User: What are the target and the starting design, and how do they fit together?

The target is a DSBA-like thioredoxin domain-containing protein: MTFIYISDPICGWCYGFTPVVQALQQQHPDITFEVLSGGMITGENRYPIERMEQYILKAHQQVEEMTGIQFGKAFLDGLLLSKTYLLDSEKPSIAITVFKQLQPANAVDFVHDIQVAFNYDGKSLNDDATYRELAIKYGLDPDVFVIAMQGEDARYATNQEFAQVQSWGITGFPAAVLATDKQYYLIARGFTTSEDLEARIQNILKEEAAAQ

The starting binder is a nanobody: EVQLVESGGGLVQPGGSLRLSCAASGFTLFFAIIAWFRQAPGKEREGVSGIRVGSGSTYYADSVKGRFTISSDNAKNTVYLQMNSLRPEDTAVYYCARGWGIPSLALRPEFVDYWGKGTLVTVSS

Here is the predicted structure of the unmutated complex.
């Protein structure tokens, strides 16, 4: 049975949701946890952060209130106000794709560290330096990691994940899918609490057992 | 050019073993998921086993668990399916397939982006 976390690295609600997924993973060593990148802002749809400035200044408070996560001063007073920082989901998603091939069991934690680097530490997700620091944290060679991120194969594999998420009709993030031996269930559409996720998983298991 | 070339099919008696190979070219396996599918006469193509090559994570259909083992050799750019305790019901054309994302998705035909030509396995007494 697989819990599929569908995330975007620059999505503020995903930043607030990833700790819920981390907690669920710790409670369920019997469940496989996987991450798919959704591709919220890519290609021709990229734009400067200034376009989202007023929205984020208001929305981050709602995220903090609902989830308990904190946005950092370095982000709110720094990167958010930079005017020209280009919002781009692709590069951080490629980092997650590379990381998953190396330490798949730590993938959810790595997703959260990217989100912390952006939303708390106010670090650029467009800069190789951010990914060098993250690689070091996980005992990976920072130069080898960044070189792997630059490869055509890594980019292609990442774009295939975006296409898979789109084929499910998932257009908002975060999302979560539970894959059983029998079928796939959309168990989260937007932020969802740990208690609600646990209840949904248990209800699915009960329903599948009754249908045997 | 992307290619997946299967080999190792043939005729085998029930209870016997075969090892299938899928040689990949035109891409590196590291980021890919490689899956084996099979299609028996008059039946739909069904997923058998998958591997996330970079991590070595594997997935198996219930019908083959404990009998089939998927593995990879990255130096040879090749994926293997070891098939043990073969039964007449395992008779099919076996296809190597490429997918992405997670192994359980790659066992669905709609998430395959490249198919091999197939190799015939016949299990007959």
């Amino acid at each position: 049975m697989t819990f599929i976390y569908i995330s975007d690295p620059i999505c503020g609600w995903c930043y607030g949701f990833t700790p819920v997924v981390q907690a669920l993973q710790q409670q369920h060593p019997d469940i496989t946890f996987e991450v798919l990148s959704g591709g919220m802002i890519t290609g021709e749809n990229r734009y400067p952060i200034e376009r989202m400035e007023q929205y984020i200044l208001k929305a981050h408070q709602q995220v903090e209130e609902m989830t308990g996560i904190q946005f950092g001063k370095a982000f709110l007073d720094g990167l958010l106000l930079s005017k020209t920082y280009l919002l781009d989901s692709e590069k951080p998603s490629i980092a997650i794709t590379v990381f998953k091939q190396l330490q798949p069991a730590n993938a959810v934690d790595f997703v959260h560290d990217i989100q912390v680097a952006f939303n708390y530490d106010g670090k650029s997700l467009n800069d190789d330096a951010t990914y060098r620091e993250l690689a070091i944290k996980y005992g990976l060679d920072p130069d080898v990691f960044v070189i792997a991120m630059q490869g055509e194969d890594a980019r292609y594999a990442t774009n295939q994940e975006f296409a898979q998420v789109q084929s499910w009709g998932i257009t908002g993030f975060p999302a979560a899918v539970l894959a059983t031996d029998k079928q796939y269930y959309l168990i989260a559409r937007g932020f969802t609490t740990s208690e609600d996720l646990e209840a949904r998983i248990q209800n699915i298991l009960k329903e599948e057992a009754a249908a045997q | 050019e992307v290619q997946l070339v299967e080999s190792g099919g043939g005729l085998v008696q029930p209870g016997g073993s075969l090892r299938l190979s899928c040689a990949a070219s035109g891409f590196t396996l590291f980021f890919a998921i490689i899956a084996w599918f099979r299609q028996a006469p008059g039946k739909e193509r069904e997923g058998v086993s998958g591997i996330r090559v970079g991590s070595g994570s594997t997935y198996y259909a219930d019908s083959v668990k404990g009998r089939f083992t998927i593995s990879s050799d990255n130096a040879k750019n090749t994926v293997y399916l070891q098939m043990n305790s073969l039964r007449p019901e395992d008779t099919a054309v076996y296809y190597c397939a490429r997918g992405w994302g997670i192994p359980s998705l790659a066992l669905r035909p709609e998430f395959v982006d490249y198919w091999g030509k197939g190799t015939l396995v016949t299990v007959s007494s």

Reply: Numbering is sequential along each chain, not by an antibody scheme. In CDR1, binder F30 and F31 rest on target helices around Q101, with F31 also reaching A154 and A157. CDR2's R52 forms a salt bridge with target E34. CDR3 spans a helical face at target Y156 and Q160 and strands bearing I4, E34 and Y184.

All structures are computed, and every effect on binding reflects a calculated interface score rather than an experiment. Each step modifies the template, the best design so far.

User: The first step combines F31V, Y59S, I102P and F111E. What happens?

Reply: F31 touches six target residues, I102 meets target I4 and E34, F111 meets Q164, and Y59 has no steady partner. The variant scores far below the start, with no reliable pose. Stripping so much hydrophobic contact is a plausible cause, but no single substitution can be blamed.

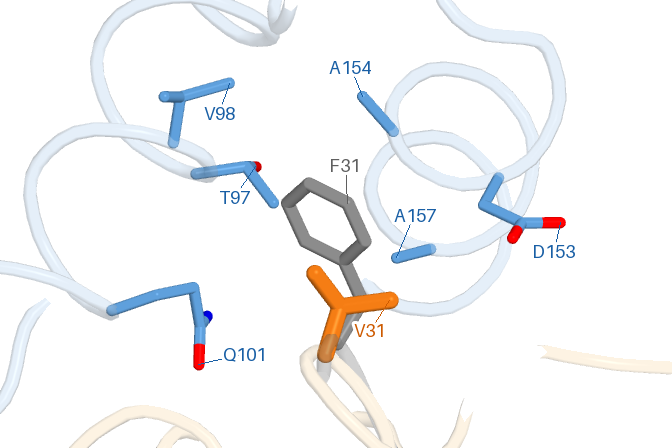
F31V overlaid on the earlier pose near target V98, Q101 and A157, with the old side chain gray, the new one orange and target residues blue. The close-ups each come from a single predicted structure, whose polar contacts are dashed; some don't hold up in repeat predictions, and the text doesn't count them.

User: What about I102V alone?

Reply: I102 lies against target I4 and E34. The variant is a better predicted binder and becomes the template. Valine keeps the E34 contact, and its shorter branched side chain may fit more easily against the strands.

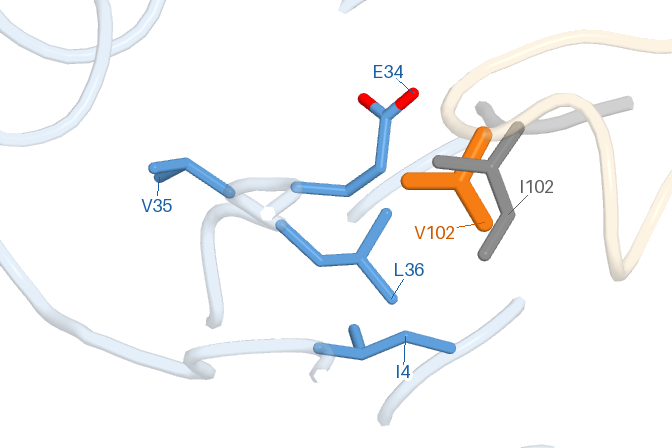
I102V with target I4, E34, V35 and L36.

User: And R98F, at the base of CDR3?

Reply: R98 only grazes target Y156. The substitution is far inferior by the score, and no dependable pose emerges. So light a contact does not explain this; arginine may help shape the loop.

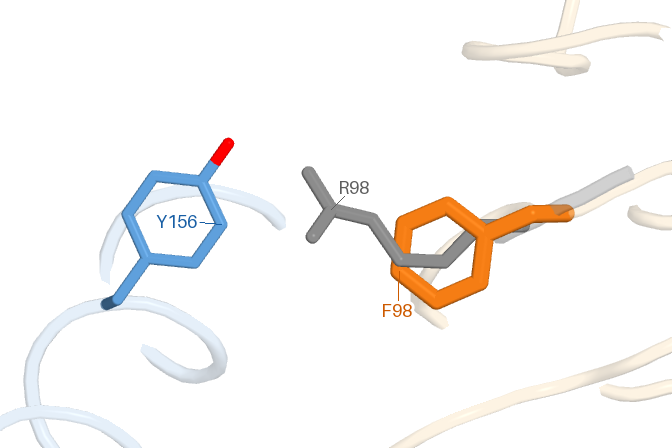
R98F with target Y156.

User: How do T28S and W100Y fare together?

Reply: T28 hydrogen-bonds to target D153. W100 lies on target Y156, A157 and Q160, its backbone bonding to Q164. The pair scores above the template and is kept. S28 rests against D153 and bonds to it through the backbone, while Y100 retains tryptophan's contacts. A smaller ring seems sufficient, though either substitution could supply the gain.

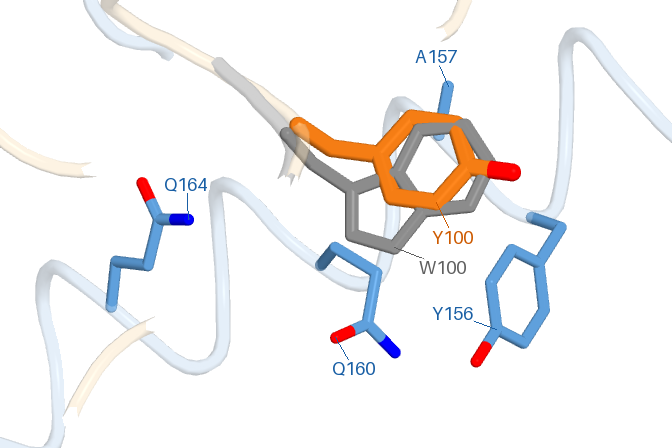
W100Y with target Y156, A157, Q160 and Q164.

User: What do Y100I and S104G do?

Reply: Y100 covers that helical patch, while S104 brushes target T2, I4, A179 and Y184. This variant is expected to be a much weaker binder and has no trustworthy pose. Isoleucine lacks a flat ring, and glycine may loosen the loop; either could matter.

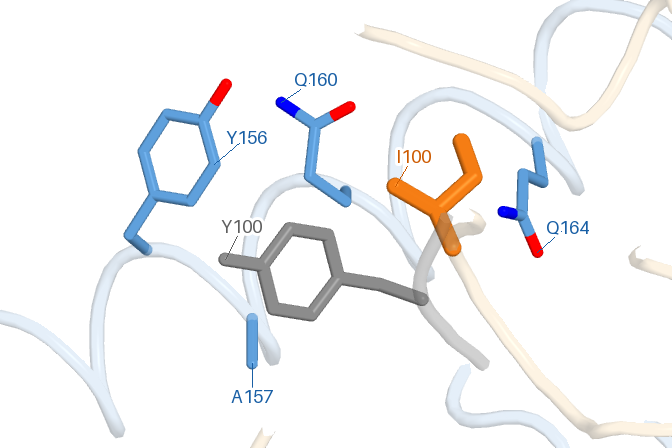
Y100I overlaid on the earlier pose, with target Y156, A157, Q160 and Q164.

User: F30Y adds just a hydroxyl. What follows?

Reply: F30 sits on target Q101 and L102. The result is a far poorer predicted binder. Y30 has no steady contact, and binder S28 stops packing against target D153. The hydroxyl may be hard to accommodate beside the leucine, displacing CDR1.

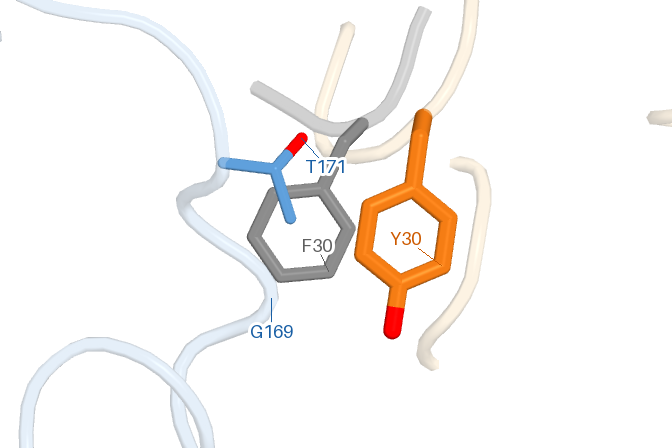
F30Y with target G169 and T171, the old binder overlaid on the new pose.

User: What about S28T, Y100W, V102L and L105R?

Reply: S28 contacts target D153 and Y100 the Y156 patch. V102 now touches target I4, E34 and L36, and L105 touches I4, W168 and Y184. The set scores far below the template, without a credible pose. T28 and W100 were tolerated earlier, so suspicion falls on reshaping residue 102 or putting charge into the hydrophobic site at 105.

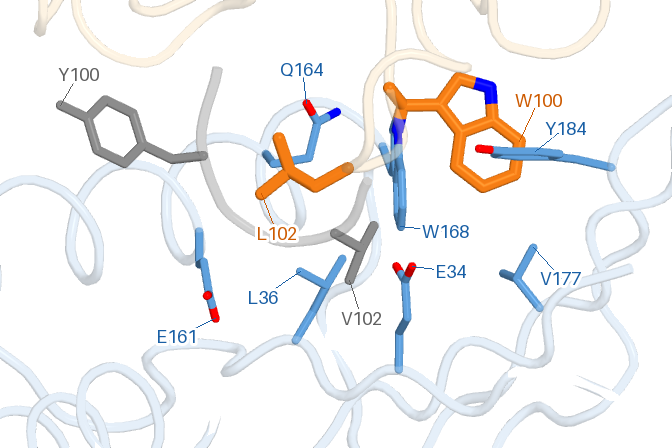
V102L and Y100W with target residues including E34, L36, Q164 and W168.

User: And S104A by itself?

Reply: S104 barely reaches target T2, I4, A179 and Y184. Alanine is superior by the score and joins the template. It packs against target T2, and binder G101 gains a backbone hydrogen bond to target K100, although S28 loses its bond to D153. A small nonpolar group probably lets the loop settle closer.

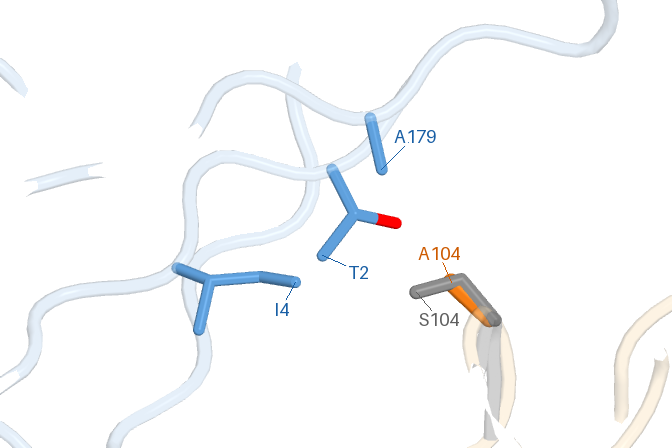
S104A with target T2, I4 and A179.

User: What comes of S55A, P103L, R108K and V112L?

Reply: S55 rests on target P104 and shares a backbone-to-backbone hydrogen bond with Q101. P103 skims target E34, R108 lies on Y184, and V112 has no steady contact. The combination is expected to be a stronger binder, so all four carry forward. A55 and K108 preserve the old contacts, L112 still has none, and the backbones of L103 and A104 now bond to target E34. Replacing proline frees a backbone NH, which may explain the gain, though that substitution is not isolated.

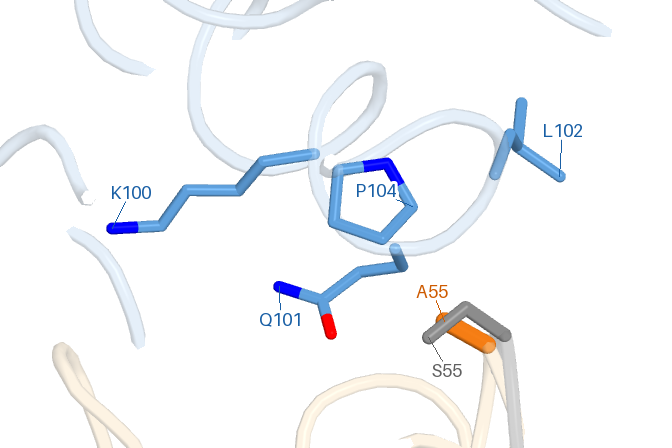
S55A with target K100, Q101, L102 and P104.

User: How about G54A, A55K, Y100N and V102I?

Reply: G54 grazes target Q101, A55 contacts Q101 and P104, Y100 covers the Y156 patch, and V102 meets I4, E34 and L36. The variant is far inferior by the score, with no reliable pose. Crowding CDR2, losing the ring and restoring isoleucine are all possible causes.

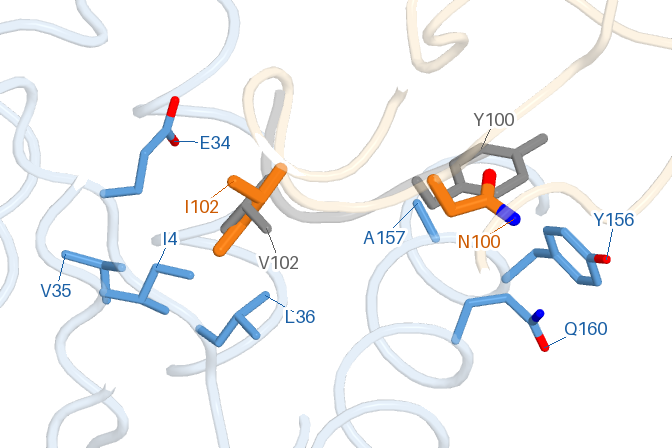
V102I and Y100N with target residues including I4, E34, L36 and Y156.

User: And S28T, A55S, A104S and E110R?

Reply: S28 touches target D153, A55 touches Q101 and P104, A104 touches T2 and E34, and E110 hardly reaches Y184. This set scores below the template. T28 bonds to D153, S104 adds hydrogen bonds to T2 and E34, and positions 55 and 110 keep their contacts. Binder Y59, however, loses a bond to target D181. The added bonds may not repay the cost of shedding water around hydroxyls.

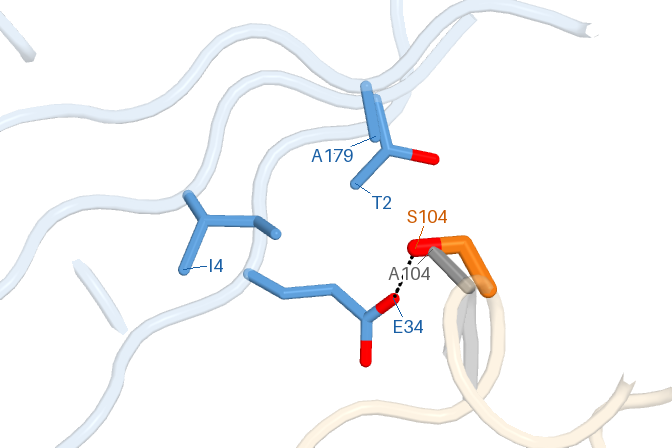
A104S with target T2, I4, E34 and A179.

User: What happens with F27K and L103R?

Reply: F27 brushes target D153, and L103's backbone bonds to E34. The pair makes a much poorer predicted binder, lacking a dependable pose. Positive charges near acids might seem attractive, but F27 may support the CDR1 fold, and the bond at 103 needs no charged side chain. Their effects cannot be separated.

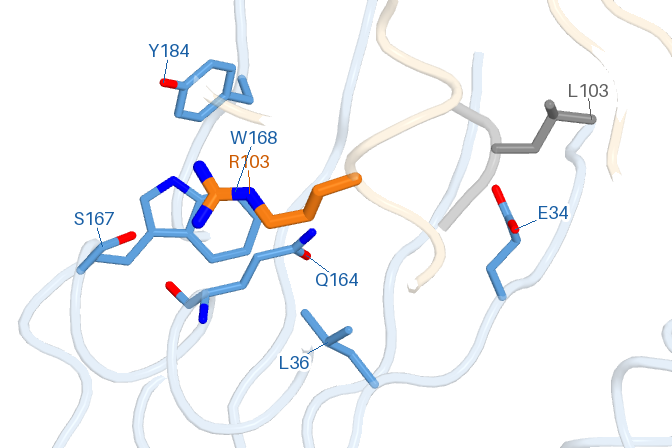
L103R overlaid on the earlier pose, with target residues including E34, L36 and W168.

User: What does R98Y do?

Reply: In this template, R98 hydrogen-bonds to target Y156. Tyrosine scores far below it. Y98 finds no steady partner, and binder S28, F30 and R52 lose contacts with target D153, L102 and Q101, respectively. Together with R98F, this suggests that a ring here disturbs how the loops are positioned.

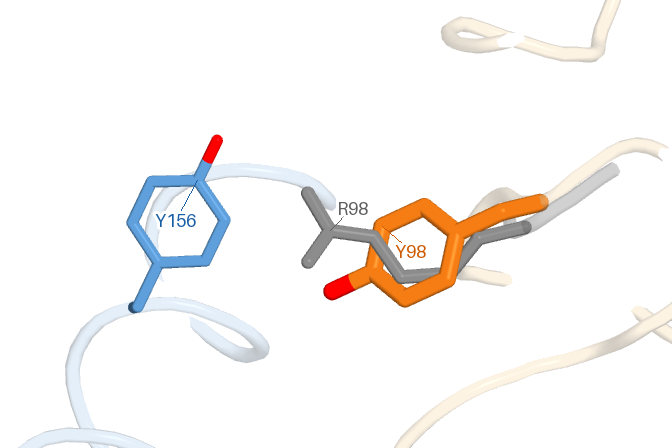
R98Y with target Y156.

User: What about S28G, R98N, Y100D and L105Y?

Reply: S28 meets target D153, R98 and Y100 both meet Y156, and L105 lies on I4 and W168. The variant is expected to be a far weaker binder and has no credible pose. Several anchors change at once, so the cause is unresolved, though losing R98 fits the earlier results.

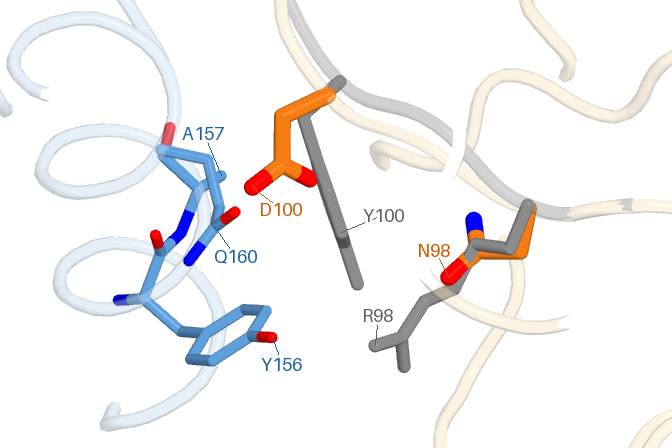
Y100D and R98N overlaid on the earlier pose, with target Y156, A157 and Q160.

User: And A55K alone?

Reply: A55 touches target P104 and bonds to Q101's backbone. Lysine is far inferior by the score. It keeps both contacts, but hydrogen bonds disappear from binder R52 to target Q101, G101 to K100, and A104 to E34. Its bulk, or repulsion from target K100, probably shifts the binder.

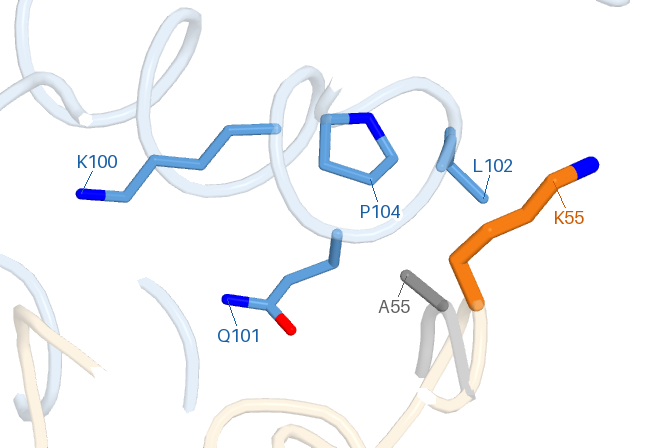
A55K with target K100, Q101, L102 and P104.

User: How does A104K fare?

Reply: A104 packs against target T2, its backbone bonding to E34. The variant is a poorer predicted binder. K104 touches target T2, A179 and T180 and forms a salt bridge with D181, but the E34 bond goes, as do those from binder R52 and G101. The long side chain apparently gains its partner at the expense of the surrounding fit.

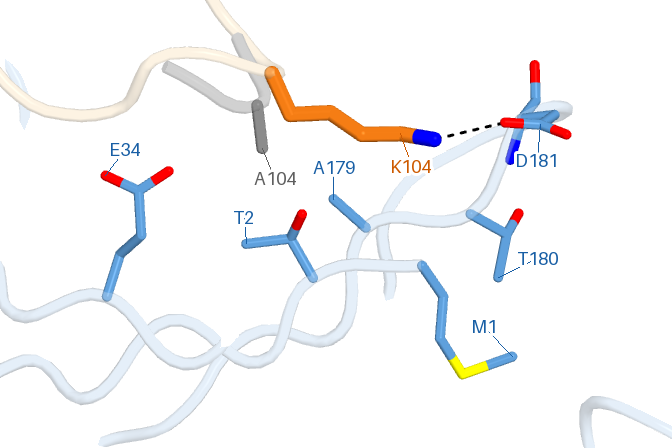
A104K with target T2, E34, A179, T180 and D181.

User: Which design comes out best overall?

Reply: It carries T28S, S55A, W100Y, I102V, P103L, S104A, R108K and V112L. It scores far above the start and has a confidently predicted interface.

Its sequence is: EVQLVESGGGLVQPGGSLRLSCAASGFSLFFAIIAWFRQAPGKEREGVSGIRVGAGSTYYADSVKGRFTISSDNAKNTVYLQMNSLRPEDTAVYYCARGYGVLALALKPEFLDYWGKGTLVTVSS

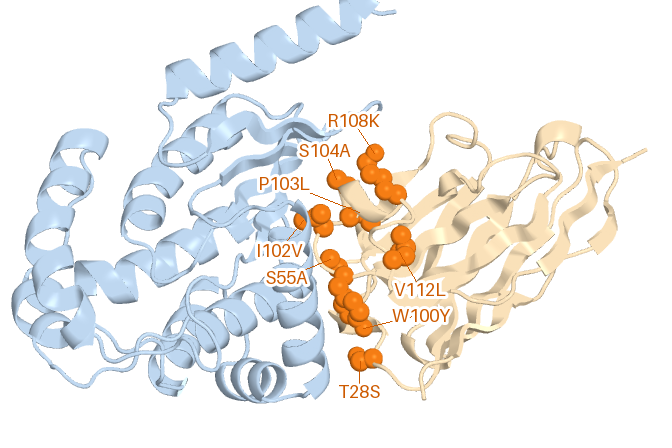
The final complex, with the target pale blue, the binder pale orange and side chains that differ from the start as orange spheres.

User: What does this target want from a binder?

Reply: The predictions favor aromatic coverage of the helices: F30 on target Q101 and L102, F31 between V98 and A157, Y100 on Y156 and Q160, and F111 on Q164, W168 and Y184. Against the strands, they favor compact V102 and A104, with hydrophobic L105 on target I4 and W168. Binder R52 and the backbone at 103 and 104 engage target E34, while R98 and D113 bond to Y156.

Single substitutions argue against tyrosine at binder position 30, rings at 98, and lysine at 55 or 104, where small residues are preferred. Evidence for keeping F31, a ring at 100, L105 and F111 is less direct, coming from contacts and combined substitutions. Overall, the predictions favor close fit and preserved backbone hydrogen bonds over added charges.